Nanobody mutations at the surface of Ferredoxin-6

The surface that this nanobody covers on Ferredoxin-6 from Spongiibacteraceae combines a loop rich in cysteine and glycine with short helices that present methionine and phenylalanine side chains. Acidic and polar residues lie among these nonpolar groups. All structures here are models, so read every effect on binding as computed rather than measured.

Target sequence: MSENKNTIEMTFIESSGIKKVVEAKIGDSLMSVAKNNMVEGVDADCGGCCACGTCRIYMDENNPALFGEADEMEAAMLDFAAEGDSSQRLSCQIIVSENFAGAEIKIVV

Starting nanobody: QVQLVETGGGLVQAGGSLRLSCAASGNLSGLAVMGWFRQAPGKQRELVAAIYSNGGTDYADSVKGRFTISRDNTKGSVYLQMNSLKPEDTAVYYCAALIFDDRGLGLYYWGRGTQVTVSS

Structure prediction before any mutation:
Amino acid sequence: MSENKNTIEMTFIESSGIKKVVEAKIGDSLMSVAKNNMVEGVDADCGGCCACGTCRIYMDENNPALFGEADEMEAAMLDFAAEGDSSQRLSCQIIVSENFAGAEIKIVV
Amino acid sequence: QVQLVETGGGLVQAGGSLRLSCAASGNLSGLAVMGWFRQAPGKQRELVAAIYSNGGTDYADSVKGRFTISRDNTKGSVYLQMNSLKPEDTAVYYCAALIFDDRGLGLYYWGRGTQVTVSS
Repeated sequence: MSENKNTIEMTFIESSGIKKVVEAKIGDSLMSVAKNNMVEGVDADCGGCCACGTCRIYMDENNPALFGEADEMEAAMLDFAAEGDSSQRLSCQIIVSENFAGAEIKIVV
Repeated sequence: QVQLVETGGGLVQAGGSLRLSCAASGNLSGLAVMGWFRQAPGKQRELVAAIYSNGGTDYADSVKGRFTISRDNTKGSVYLQMNSLKPEDTAVYYCAALIFDDRGLGLYYWGRGTQVTVSS
């Protein structure tokens, strides 16, 4: 066990269908985890403010509570970037918890 | 800790122009995006324009060709030039910033807002 005592294993699914299994530090954002593991579709320049198109993910519809709720600002961004698709969230707004263990997170392109 | 201060709002006749300014101060490490949102009475807050750290910009369709966002990199100031104003542009305009912390969590900061009123 490394000095990152609170890590879990999870999977990102890139838009191509490629699965990236990663170790995620609890407390990091999903965006940070994806970037640190070279997941395609998460851009370094944009944290999800707008339609730069680079940090959106699909929620697991079977476990929506895992992702928390989008606040007013995130919802306004998603209206612009995702045309109001309620199945999407901004990965920079979601903190990894131990409940993400085994989760599969699908990247939006 | 970040503070955003808007100036430049006011009352203007339809067809007129206004220039909004937003001064950002505090720890701007991790600044990813600055932009302008607006909220008309009884409506949801909507994005108007954004400028990214790489210089790219985005605009709401309703303002394309009429509004221009720009940034003075030396002062950390962001501007919104609003031309050909319409009564539908009447709203409180908010400066906003998205800044990443060391966890990669995006932290949103808002200004207090400045009223823009466009009379017919």

Residues are numbered sequentially along each chain, not by an antibody scheme. At the start, the nanobody's framework residues Phe37, Leu47 and Trp110 cover the target helix bearing Met73, Met77 and Phe80. Of its binding loops, CDR2 meets the cysteine-rich loop, while CDR3 runs past target Ser29, Met31, Cys92 and Gln93. Each step mutates the running best nanobody and is compared with it.

Step 1 puts isoleucine in place of Asp58 in CDR2 and glycine in place of Leu98 in CDR3. Computed binding goes down. Ile58 keeps the aspartate's contact with target Phe80 and adds target Ala51, while Gly98 loses the leucine's light touch on target Gln93. Binder Ala32 and Tyr52 also gain contacts with the cysteine-rich loop. Glycine may leave a gap or loosen CDR3, but the effects of the paired mutations cannot be separated, and both are dropped.

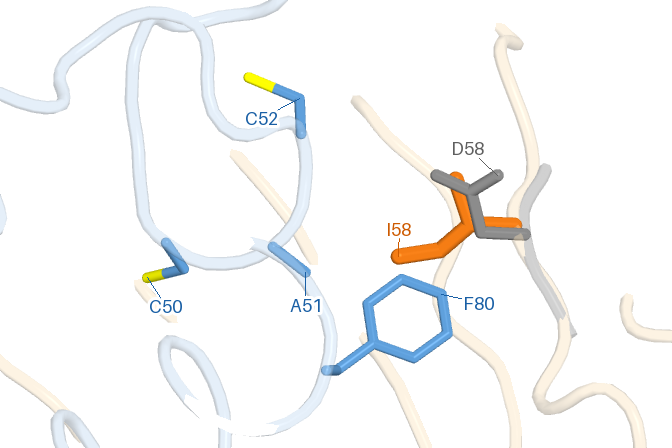
Isoleucine in place of Asp58 is shown near target Ala51 and Phe80, with the old side chain gray, the new one orange and target residues blue. Here and below, any dashes link polar atoms that lie close in one sampled model; the text follows the consensus of the predictions, so the two can differ.

Step 2 puts arginine in place of Leu105 and histidine in place of Tyr108, both in CDR3. The pair is predicted to improve binding. Leu105 lay against target Gln93 and Ile95, and Arg105 keeps only the latter. Tyr108 rested on target Met73 and Gln93, whereas His108 stays on the methionine and hydrogen bonds to target Asp71 and Gln93. Elsewhere, binder Arg45 reaches target Glu72, and binder Arg103 rearranges its hydrogen bonds. Histidine's compact polar ring plausibly suits this partly polar site, although neither mutation is tested alone. Both enter the running best.

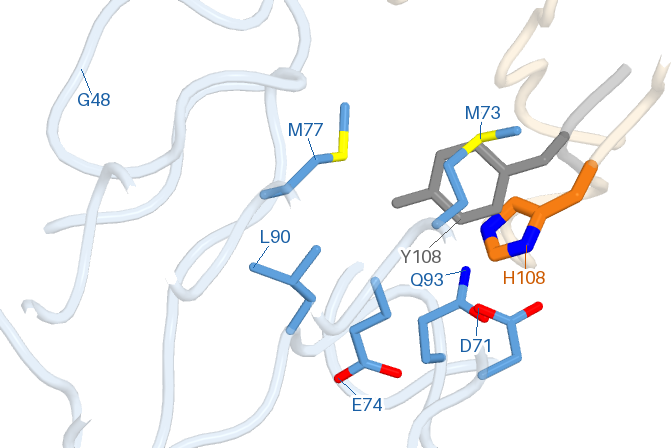
Histidine in place of Tyr108 is shown with target Asp71, Met73, Glu74 and Gln93.

Step 3 tries histidine in place of Arg103 in CDR3, and computed binding stays about level. Arginine formed a salt bridge with target Asp28 and a hydrogen bond to the backbone of target Ile26, but sat near the positive charge of target Lys25. Histidine hydrogen bonds to target Asp28 and preserves the backbone pairing with target Ser29. Lost attraction and relieved repulsion may roughly cancel. Arg103 stays.

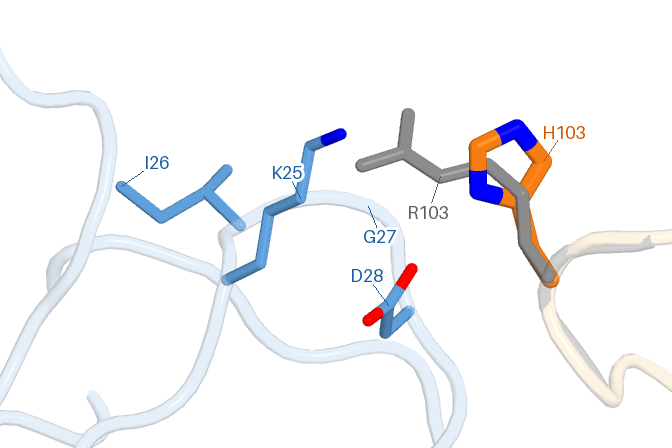
Histidine in place of Arg103 is shown beside target Lys25, Ile26, Gly27 and Asp28.

Step 4, methionine in place of Val33 in CDR1, is predicted to improve binding. Valine touched target Cys52, whereas methionine reaches target Met77. Binder Phe37 also settles against that methionine, and binder Ala96 against target Met73. A longer, flexible nonpolar side chain probably fills the space between the target's loop and helix better. Met33 is carried forward.

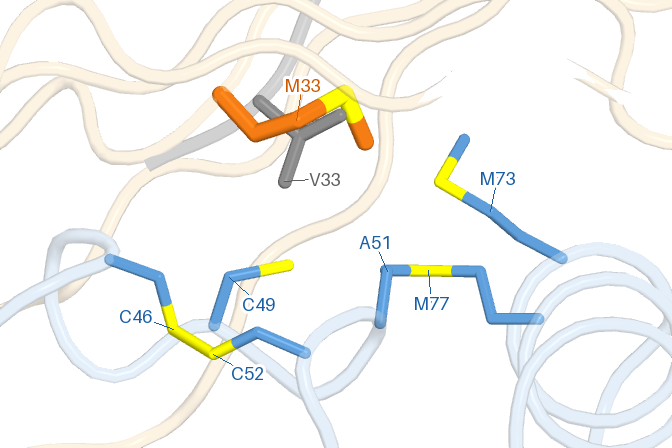
Methionine in place of Val33 is shown with target Cys49, Cys52, Met73 and Met77.

Step 5 places methionine in place of Phe100 in CDR3, with little change in computed binding. Both side chains lie against target Met31 and Cys92, which suggests that this sulfur-rich patch accepts nonpolar bulk with or without an aromatic ring. The running best keeps Phe100.

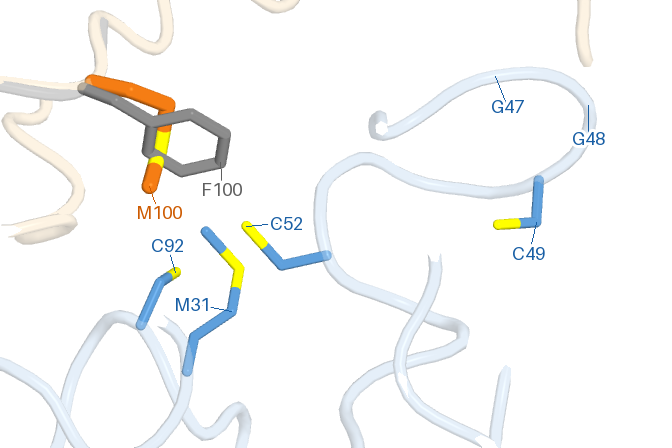
Methionine in place of Phe100 is shown near target Met31, Cys49 and Cys92.

Step 6 puts phenylalanine in place of Tyr52 in CDR2, which is predicted to impair binding. The ring still touches target Ala51 but trades target Cys46 for Cys49. Farther away, binder Ala96 and His108 lose their packing against target Met73 and Asp71, respectively. The tyrosine hydroxyl may help position the ring, though no lost hydrogen bond to the target explains the result. Tyr52 is retained.

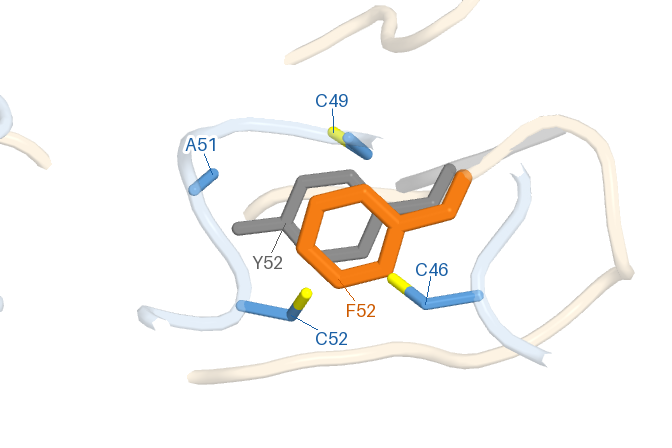
Phenylalanine in place of Tyr52 is shown with target Cys46, Cys49 and Ala51.

Step 7 introduces isoleucine in place of Gly106 in CDR3. Computed binding goes down sharply. The glycine backbone hydrogen bonded to target Gln93 and to the backbone of target Cys92, a close approach that leaves little room for a side chain. The mutant cannot be placed reliably on the target, so its contacts are unknown, but crowding by the branched side chain is a likely cause. The mutation is discarded.

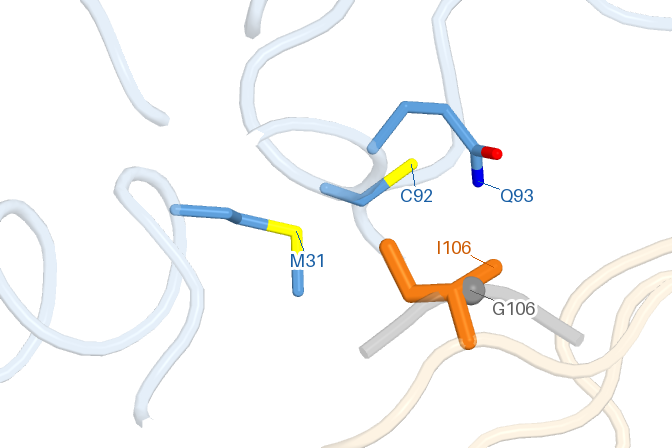
Isoleucine in place of Gly106 is laid onto the earlier design's pose beside target Met31, Cys92 and Gln93.

Step 8 tries alanine in place of Gly106 and is predicted to impair binding, though less severely than isoleucine. Alanine keeps the backbone pairing with target Cys92 and presses against that residue, but the hydrogen bond to target Gln93 disappears. Binder His108 also loses packing against target Asp71 and Glu74. Even a methyl group seems enough to disturb the loop, and Gly106 stays.

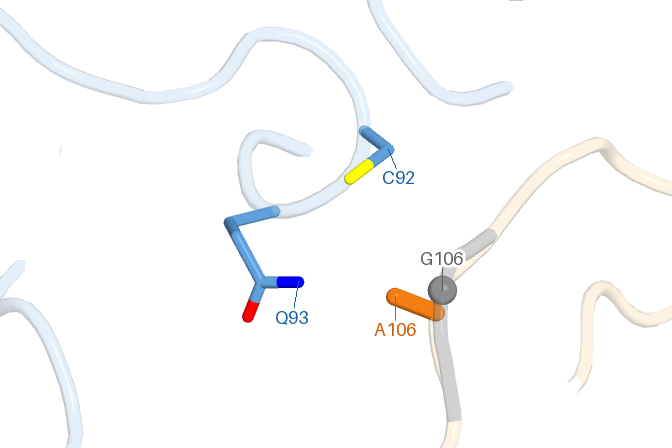
Alanine in place of Gly106 is shown with target Cys92 and Gln93.

In step 9, with valine in place of Leu98 in CDR3, computed binding goes up. Leucine only grazed target Gln93, and valine merely brushes target Met73 and Met77. Nearby, binder Phe100 gains contact with target Cys49, while binder Met33 leaves target Met77. Valine's own contacts hardly explain the gain, but its smaller size may let neighboring residues settle more comfortably. Val98 joins the running best.

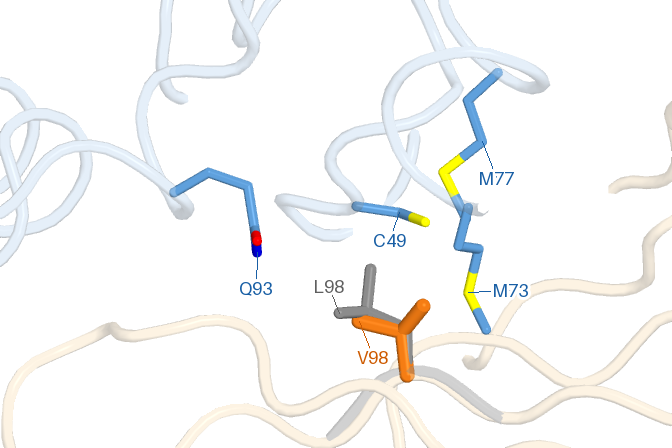
Valine in place of Leu98 is shown among target Cys49, Met73, Met77 and Gln93.

Step 10 puts tyrosine in place of Val98, a mutation predicted to impair binding greatly. Where valine made only glancing contact, tyrosine presses on target Met73 and Cys92 and hydrogen bonds to target Gln93. However, binder Phe37 and Ala96 lose target Met73, and binder His108 loses target Glu74. The large ring appears to act as a wedge, making its own contacts at the expense of the surrounding fit. Val98 remains.

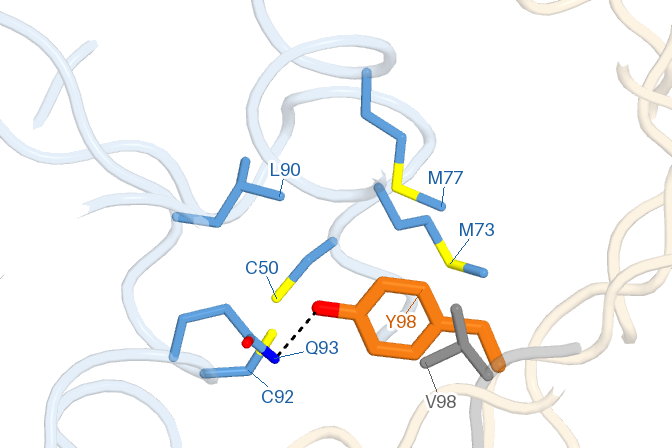
Tyrosine in place of Val98 is shown with target Met73, Met77, Cys92 and Gln93.

Step 11 combines arginine in place of Met34 in CDR1 with methionine in place of Phe100. Computed binding is essentially unchanged. Neither residue at position 34 has a lasting contact with the target. In this running best, Phe100 touches target Met31, Gly48, Cys49, Cys50 and Cys92, and methionine keeps only Met31. The contacts do not explain why that loss costs so little. Neither mutation is kept.

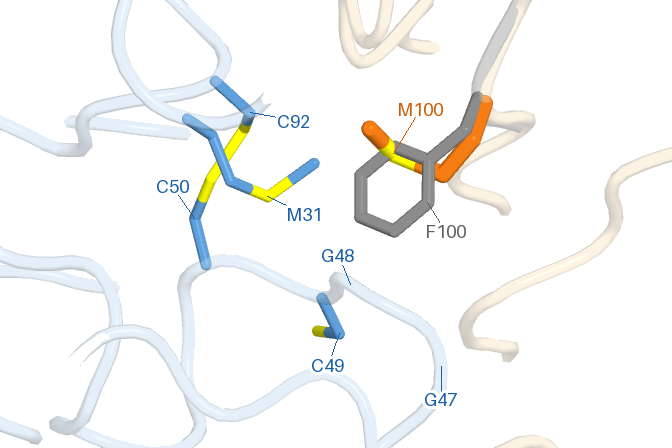
Methionine in place of Phe100 is shown with target Met31, Gly48, Cys49, Cys50 and Cys92.

Step 12 tests methionine in place of Phe100 alone, now alongside Val98, and predicted binding holds steady. Contact again narrows to target Met31, and binder Asn54 slips away from target Cys46. The result argues against Arg34 having masked a penalty in the previous step, since methionine seems an adequate nonpolar substitute by itself. With no gain, Phe100 stays.

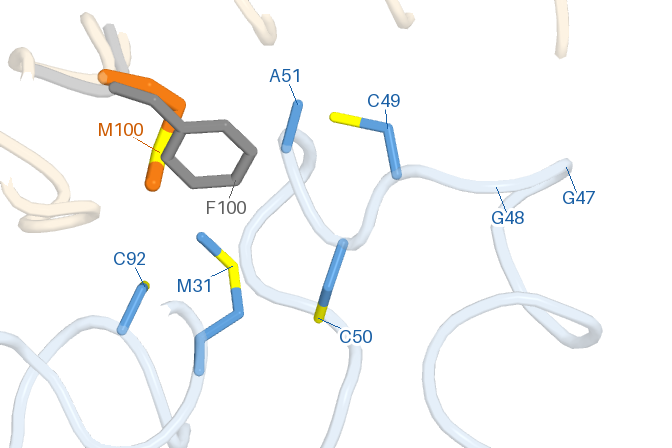
Methionine in place of Phe100 is shown beside target Met31, Cys92 and the loop from Gly47 to Ala51.

Step 13 pairs isoleucine in place of Thr57 in CDR2 with methionine in place of Phe100. The pair leaves computed binding about where it was. Position 57 has no steady partner on the target before or after, so the added nonpolar surface presumably goes unused. Met100 once more retains only target Met31, and both mutations are set aside.

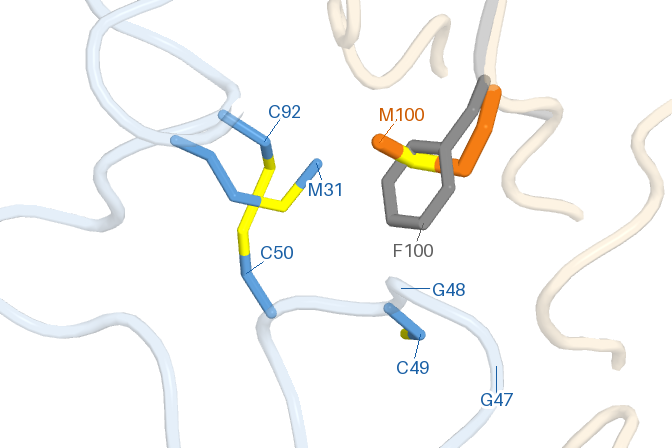
Methionine in place of Phe100 is shown near target Met31, Gly47, Cys50 and Cys92.

Step 14, glutamate in place of Asp102 in CDR3, makes no clear difference to predicted binding. The mutation keeps the negative charge and lengthens the side chain, but neither version engages the target consistently. Asp102 is retained.

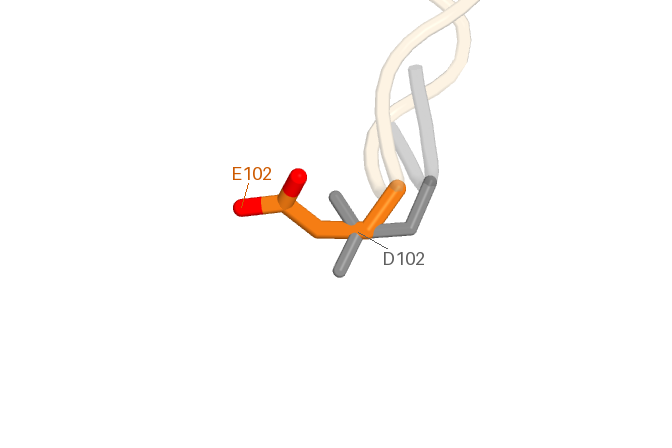
Glutamate in place of Asp102 is shown with no target residue close enough to draw.

Step 15 puts histidine in place of Leu107 in CDR3, and computed binding barely moves. Although its neighbors in the chain hydrogen bond to the target, position 107 makes no persistent contact as either residue. That probably explains why polar and nonpolar side chains fare alike. Leu107 stays.

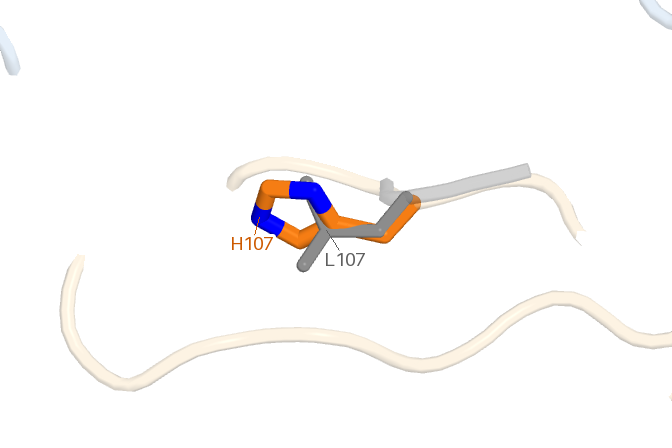
Histidine in place of Leu107 is shown without any target residue in drawing range.

Step 16 tests arginine in place of Met34 alone. The predicted effect on binding is neutral. Neither side chain holds a contact with the target, so the new charge has no evident partner. Binder Asn54 loses target Asp45 and Cys46, and binder Phe100 loses target Cys49, without apparent cost. Met34 remains.

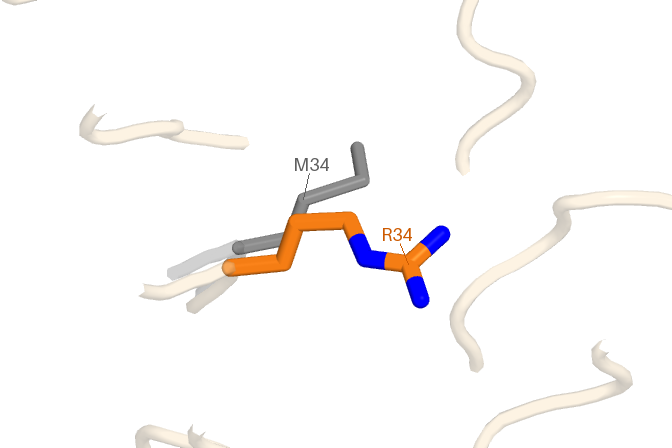
Arginine in place of Met34 is shown with no target residue near enough to appear.

Step 17 introduces threonine in place of His108 in CDR3, and computed binding goes down. Threonine still touches target Met73 but loses the hydrogen bonds to target Asp71 and Gln93, along with packing against target Glu74 and Gln93. It is probably too short to span this site. Binder Asn54 loses contacts too, but the same loss was tolerated in step 16, which points to position 108 itself. His108 is kept.

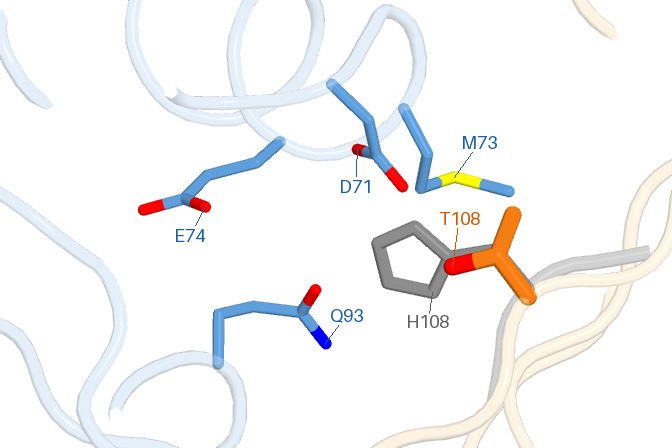
Threonine in place of His108 is shown with target Asp71, Met73, Glu74 and Gln93.

The best design overall comes from step 9. It carries methionine in place of Val33, valine in place of Leu98, arginine in place of Leu105 and histidine in place of Tyr108. Together these are predicted to improve binding greatly over the start, and the interface is modeled with confidence.

Final nanobody: QVQLVETGGGLVQAGGSLRLSCAASGNLSGLAMMGWFRQAPGKQRELVAAIYSNGGTDYADSVKGRFTISRDNTKGSVYLQMNSLKPEDTAVYYCAAVIFDDRGRGLHYWGRGTQVTVSS

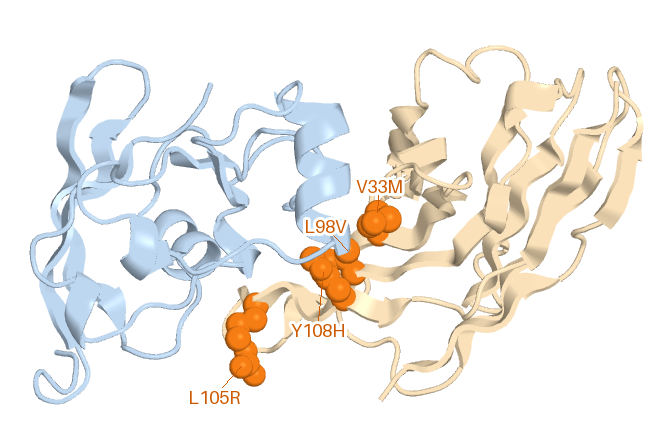
The whole final complex is shown with the target pale blue, the binder pale orange and the side chains that differ from the start as orange spheres.

Against this target, the predictions favor a binder that covers the nonpolar helix and lets CDR3 lie close. In the final model, binder Phe37, Leu47, Ala96 and Trp110 cover target Met73, Ala76, Met77 and Phe80, while binder Arg45 and Arg103 form salt bridges with target Glu72 and Asp28. The CDR3 backbone hydrogen bonds to target Ser29, Cys92 and Gln93. Here the preferred binder residues are glycine at 106, which permits the close approach, and histidine at 108, which reaches target Asp71 and Gln93. The separate contribution of binder Arg105 is unknown.

Around the cysteine-rich loop, the predictions favor flexible methionine at binder position 33, which ends up against target Cys49, tyrosine at 52, compact valine at 98, and a sizable nonpolar residue at 100, either phenylalanine or methionine. The mutations tried at binder positions 34, 57, 102 and 107, which lack steady target contact, offer no predicted gain. The changes to avoid, according to the models, are adding a side chain at 106, putting a bulky ring at 98, shortening 108 to threonine and removing the hydroxyl at 52.